Editing a nanobody against a methylated-DNA--[protein]-cysteine S-methyltransferase

A leucine near the end of a helix sits among several nanobody side chains at this site on methylated-DNA--[protein]-cysteine S-methyltransferase from Atopobiaceae. Acidic residues, other leucines and a glycine-rich loop lie nearby. All structures and binding outcomes here come from prediction, not measurement.

Target: MSSEAPATLHISHVETPLGDVAMAAEAGALVASSINGQPGYRRLLERGVEAAGDPVLERARAWLARYFVGERPDPAKLPLCPHGTTFQHEVWNLIRQIPYGRASSYGELADLVVLARGGGRMAAQAIGGAVGRNPIAIIVPCHRVLAANGAIGGYAGGLDKKLWLLAHEGVDVSGMRLPETGRFAHGHDRLA

Starting nanobody: QVQLQESGGGLVQPGGSLRLSCAASGSISNIKVLGWYRQAPGKQRELVAAILKSHIRLYADSVKGRFTISRDNAKNTVYLQMNSLKPEDTAVYYCTAFDSPNDEQYWGQGTQVTVSS

The predicted pose of the binder on its target:
Amino acid sequence: MSSEAPATLHISHVETPLGDVAMAAEAGALVASSINGQPGYRRLLERGVEAAGDPVLERARAWLARYFVGERPDPAKLPLCPHGTTFQHEVWNLIRQIPYGRASSYGELADLVVLARGGGRMAAQAIGGAVGRNPIAIIVPCHRVLAANGAIGGYAGGLDKKLWLLAHEGVDVSGMRLPETGRFAHGHDRLA
Amino acid sequence: QVQLQESGGGLVQPGGSLRLSCAASGSISNIKVLGWYRQAPGKQRELVAAILKSHIRLYADSVKGRFTISRDNAKNTVYLQMNSLKPEDTAVYYCTAFDSPNDEQYWGQGTQVTVSS
């Protein structure tokens, strides 16, 4: 354990068309962004201290405000430090490269990782697990990762949010297949 | 079959730069991932960098911040810009491509990079 005191988790809120978004900063970096209804949302409220004037949270709030009015703010200008495993960080760093209004797939990302690791099989489910554990909703754009053959895939807190975000960015969602069962409707689904 | 042809290797002093190129030809319609590996004498072949057609990139930790991978999809060519070269970067550099439908990985013949005073 370091001799330094643990950093305080600062939280702040922004109202959006998707509902309230709680953002969290720690040690000078954004560590979470969670839409009301996502699993992480309540945990932030339970752990965090409301901090008017935290400069990272002010920048993140401004970023989200610009995003929701149709601008394309540069996420590279936000200091991000999500907590996670080495594999999760690898996947989140790939997701961050998907441009606004564009999409990638779990399979495509898996192929990149397979080549990079010198072979071996990687199920799209492993990529999907890391994508689904993204702690910084919207800013790390996991909503831009789709399943195979036009299927939308999962999203924490529900597919309505994923569809909204994709359509907001100008992605054509009219041909996407949605799951018929409730498992995919909750955004907790494993992905093929 | 897929053919990969590397160029751009050579001798350079520590701190110098080189740019490698690799042109892909043949049956390339299923090739979505291109990349670079390297092999130093007595060592196993190791990843340097990989890139999708969409330009999503992945780097080995040892080269992050110093090397940049890029591709020109119209020319089916992948590039590796190597800056701040160190003696430990000395290796044969291989272009590689992955054909995921056939679960096959293709390799170029390699180009020597030597970083030495």

Numbering runs sequentially along each chain, without an antibody scheme. That leucine is the target's L115, touched by the nanobody's V33, T96 and F98, while framework Y37 hydrogen-bonds to its backbone. CDR2 lies across the target's E90, L94, Q97, E108 and L112. Each round edits the parent, meaning the best nanobody so far.

Round one tries L52->R in CDR2, and predicted affinity falls sharply. The leucine packs against the target's E108 and L112, whereas the arginine variant has no reliable pose. Pairing with E108 might look attractive, but the position probably needs a compact nonpolar group against L112.

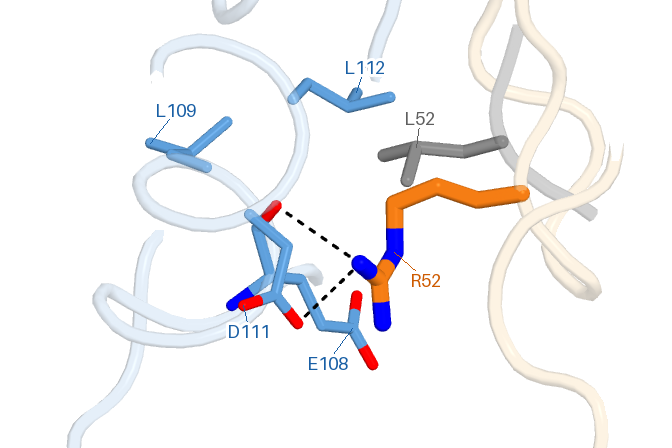
L52->R beside the target's E108, L109, D111 and L112, with the old side chain gray, the new one orange and target residues blue. In every panel, a dashed line is a polar contact in that particular model; a bond that most other predictions lack is treated as absent in the text.

With I56->K, also in CDR2, the modelled interface deteriorates badly. Isoleucine rests on the target's L94 and Q97, and lysine yields no trustworthy placement. Burying a charge against leucine is a likely cost.

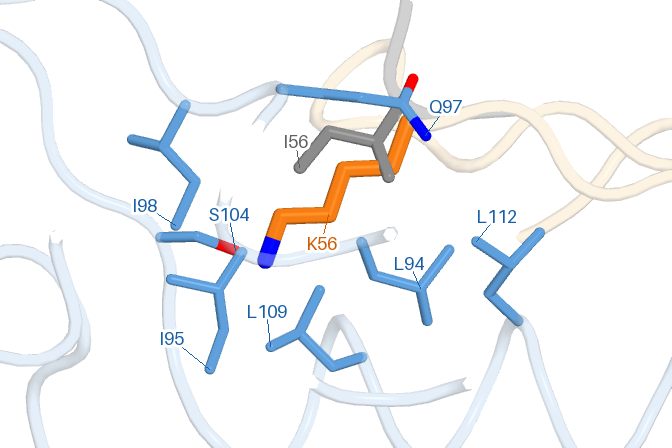
I56->K laid onto the parent's pose, near the target's L94, Q97 and L112.

The opposite charge, I56->E, brings a large fall in predicted affinity. Again no dependable pose replaces the packing on the target's L94 and Q97, which suggests that this spot dislikes charge of either sign.

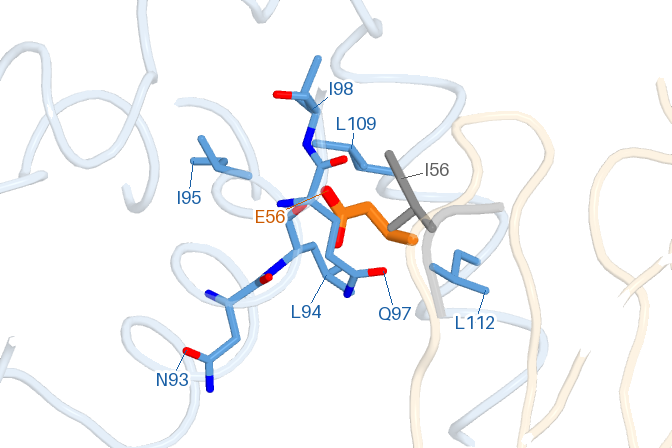
I56->E laid onto the parent's pose, near the target's N93, L94 and Q97.

Next comes I56->W, and the modelled interface is far worse. Tryptophan is hydrophobic, yet this variant cannot be placed with confidence either. Taken together, the substitutions suggest that the surface at the target's L94 wants a nonpolar partner of modest size.

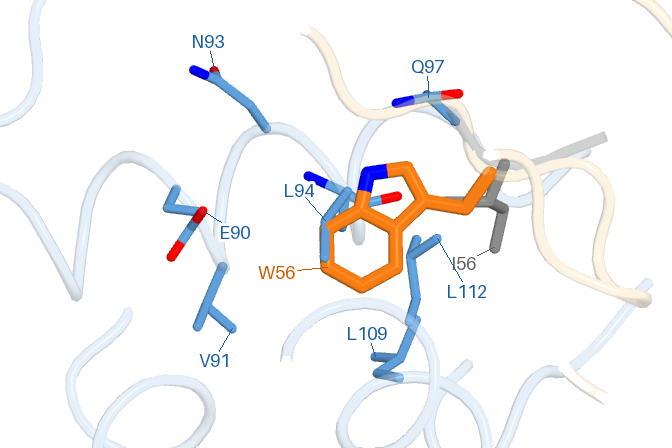
I56->W laid onto the parent's pose, near the target's E90, L94 and Q97.

For V33->S in CDR1, predicted affinity drops steeply. Valine touches the target's D111, L112 and L115, and with serine the pose becomes uncertain. A small hydroxyl side chain is presumably a poor cover for those leucines.

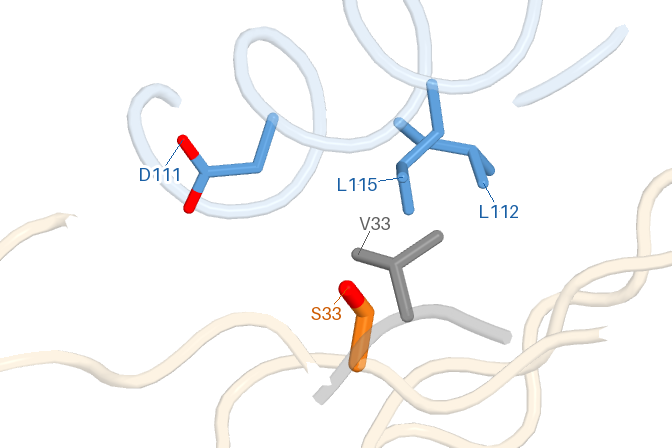
V33->S with the target's D111, L112 and L115.

Back in CDR2, L58->R improves the modelled interface. Leucine packs on the target's E90, L94, L112 and A116. Arginine gives up L94, keeps the others and adds a salt bridge to E90. Its aliphatic stem can plausibly do much of the leucine's job while its charged tip reaches the acid. This becomes the parent.

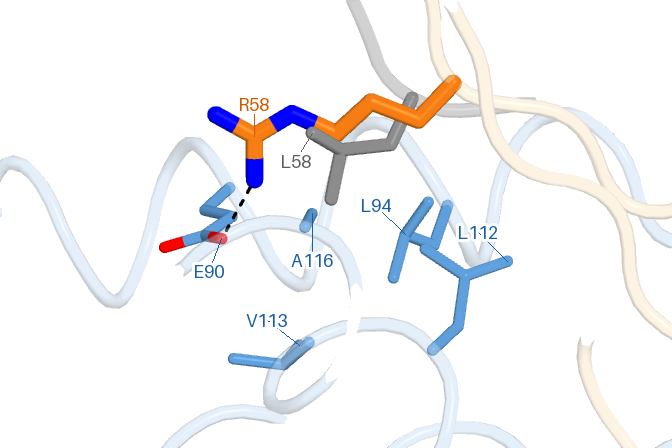
L58->R with the target's E90, L94, L112 and A116.

In CDR3, S100->L lowers predicted affinity by a wide margin. Serine hydrogen-bonds to the target's D111, while leucine only packs against it, though its backbone bonds to the target's R121. The nanobody's I56 gains the target's L112, but V33 loses D111 and L112, and Y37 loses its bond to G118. The larger, nonpolar residue seems to unseat the nanobody.

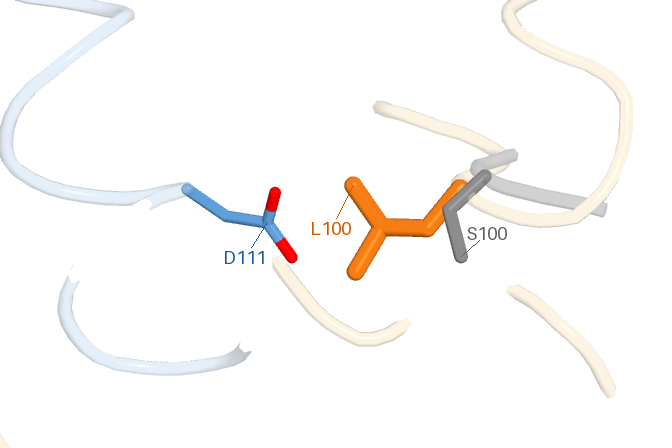
S100->L beside the target's D111, with the parent laid onto the new pose.

Under G35->K in CDR1, the modelled interface deteriorates severely. Glycine only grazes the target's L115, and the lysine variant finds no convincing pose. The absence of a side chain may be what leaves room for that leucine.

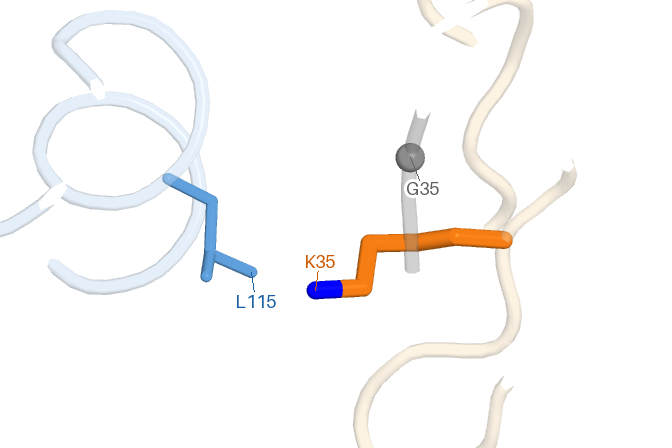
G35->K beside the target's L115.

Predicted affinity falls with F98->I in CDR3. In the parent, the ring spans the target's D111, V114 and L115, but isoleucine merely brushes L115. The nanobody's K32 gains a salt bridge to D111, while V33 loses L112 and Y37 loses its bonds to the backbone of A116 and G118. A branched side chain apparently cannot replace the ring's broad face.

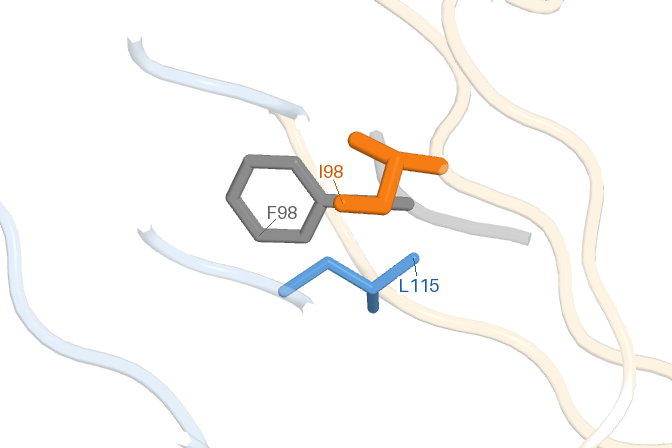
F98->I beside the target's L115, with the parent laid onto the new pose.

The edit S100->T makes the modelled interface worse. Threonine keeps the hydrogen bond to the target's D111 and adds packing against it, so no lost contact accounts for the result. Its extra methyl may fit awkwardly.

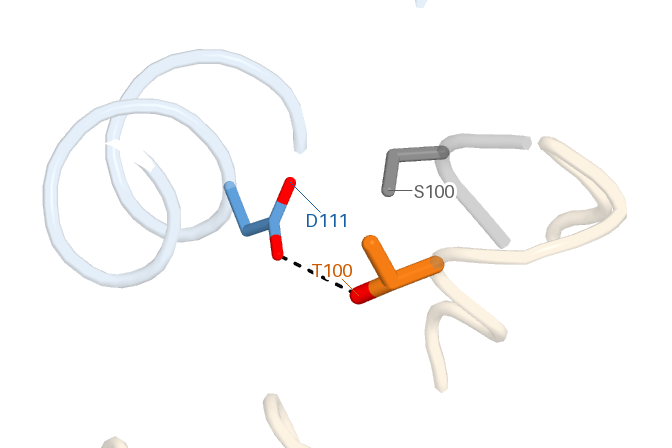
S100->T beside the target's D111.

One position along, P101->E raises predicted affinity. Neither residue touches the target consistently, and the only gain is the nanobody's K32 packing on the target's E108. Removing proline could let CDR3 settle differently, but the contacts offer no direct explanation. The parent now carries L58->R + P101->E.

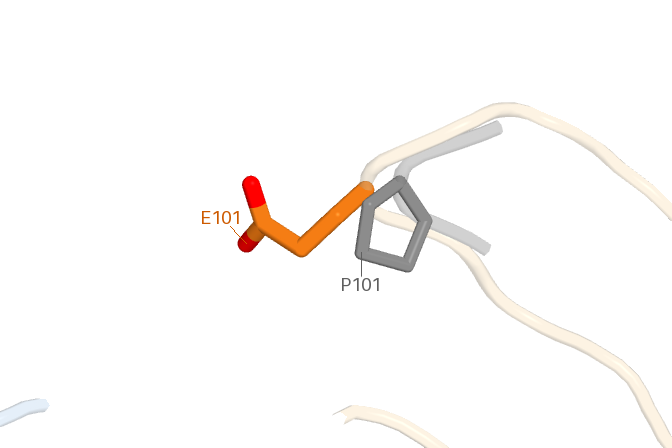
P101->E, with no target residue close enough to be drawn.

Returning to CDR1, V33->Y sends predicted affinity far down. Valine's packing on the target's D111, L112 and L115 gives way to an unreliable pose. With both serine and tyrosine faring badly, the space appears suited to something small and nonpolar.

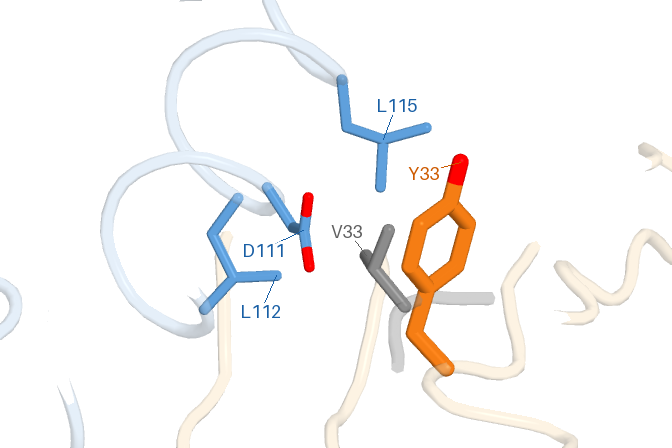
V33->Y with the target's D111, L112 and L115.

At the base of CDR3, T96->S causes a large deterioration in the modelled interface. Threonine packs on the target's L115, and serine, a methyl shorter, makes no lasting contact. The nanobody's I56 picks up the target's L112, but K32 loses E108, V33 loses L112 and Y37 loses its bond to A116. That methyl probably helps seat L115 and steady the surrounding contacts.

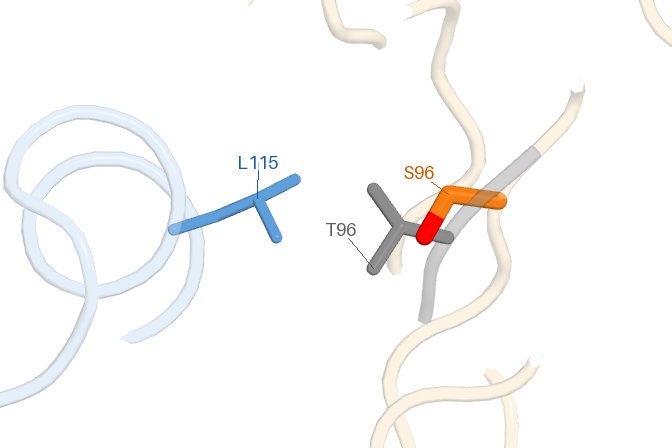
T96->S beside the target's L115.

With F98->Y, predicted affinity rises. Tyrosine covers the target's D111, V114 and L115 just as phenylalanine does, consistent with a preference for an aromatic ring. The hydroxyl shows no hydrogen bond to the target, so the contacts leave the gain unexplained. The edit joins the parent.

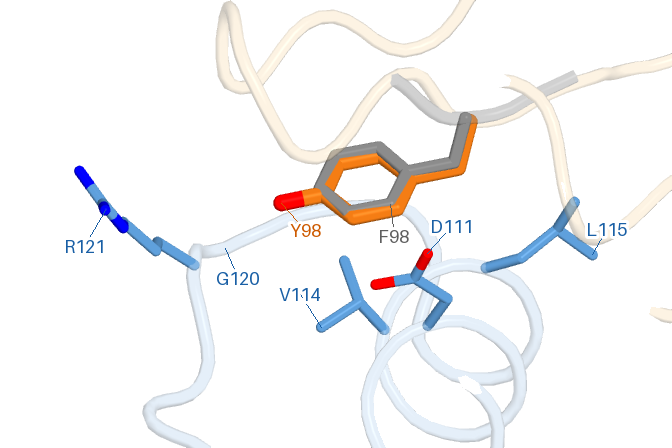
F98->Y with the target's D111, V114, L115, G120 and R121.

The CDR2 edit S54->V leaves the modelled interface about level. Serine hydrogen-bonds to the target's E108, while valine makes no regular contact. The nanobody's K32 switches its salt bridge from D111 to E108, K53 also packs and pairs with E108, and R58 loses the target's L112. These changes may roughly cancel, and the parent keeps serine.

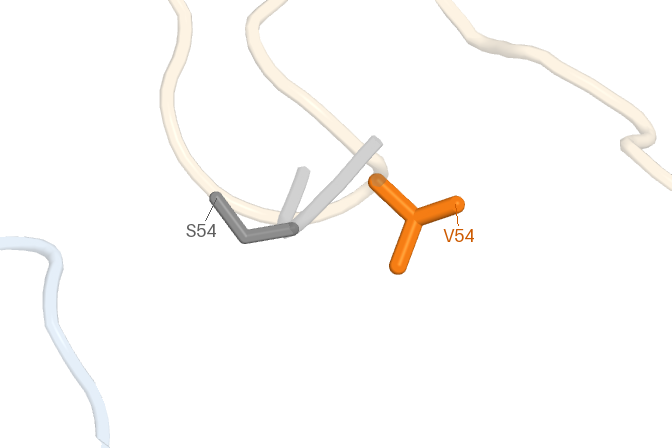
S54->V with the parent laid onto the new pose and no target residue close enough to be drawn.

For S100->N, predicted affinity falls. Asparagine retains the hydrogen bond to the target's D111 and packs against it, and the nanobody's Q105 gains a bond to the backbone of L115. However, K32 loses both its packing on E108 and its salt bridge to D111. Leucine, threonine and asparagine all trail serine, so small size seems to matter alongside hydrogen bonding.

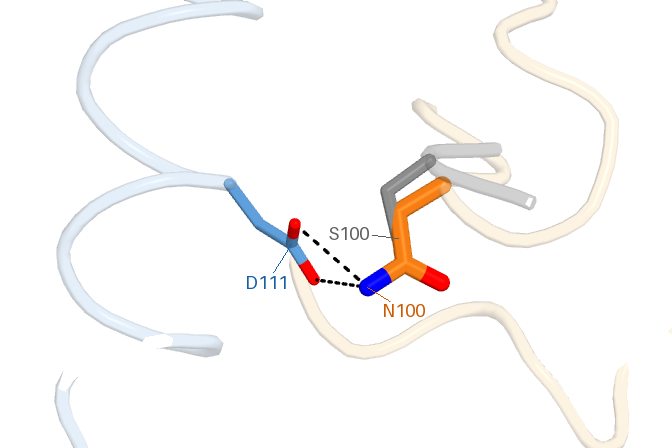
S100->N beside the target's D111.

The best design is L58->R + F98->Y + P101->E. Its modelled interface is confidently placed and much better than that of the starting nanobody.

Final nanobody: QVQLQESGGGLVQPGGSLRLSCAASGSISNIKVLGWYRQAPGKQRELVAAILKSHIRRYADSVKGRFTISRDNAKNTVYLQMNSLKPEDTAVYYCTAYDSENDEQYWGQGTQVTVSS

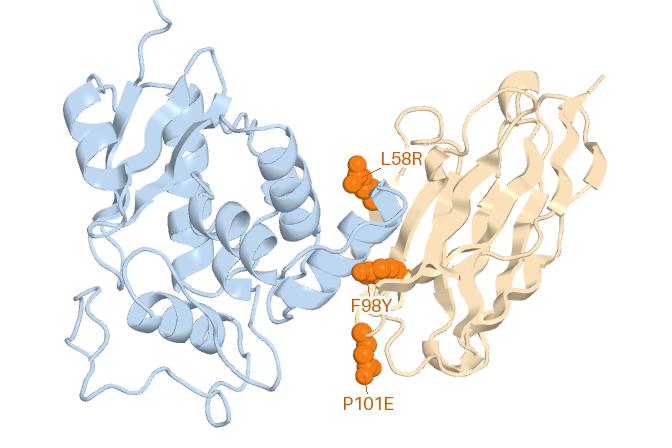
The final complex, with the target pale blue, the nanobody pale orange and the side chains that differ from the start as orange spheres.

The predictions favor a close fit around the target's L112 and L115. On the nanobody, that means compact nonpolar V33 and L52, threonine with its methyl at 96, glycine rather than lysine at 35, and an aromatic ring at 98, preferably tyrosine. Against the target's L94 and Q97, they favor the medium-sized, nonpolar I56. The nanobody's Y37 bonds to the target backbone at L115, A116 and G118, and its R57 backbone bonds to Q97, though neither position is tested by an edit.

The target's acids take polar partners: the nanobody's R58 for E90, and K32 and the small S100 for D111. Position 54 tolerates losing its bond to E108, and glutamate is preferred to proline at 101 for reasons that remain unclear. What the predictions disfavor is charge at 35, 52 or 56, large rings at 33 or 56, trimming 33 or 96 to serine, losing the ring at 98, and extra bulk at 100.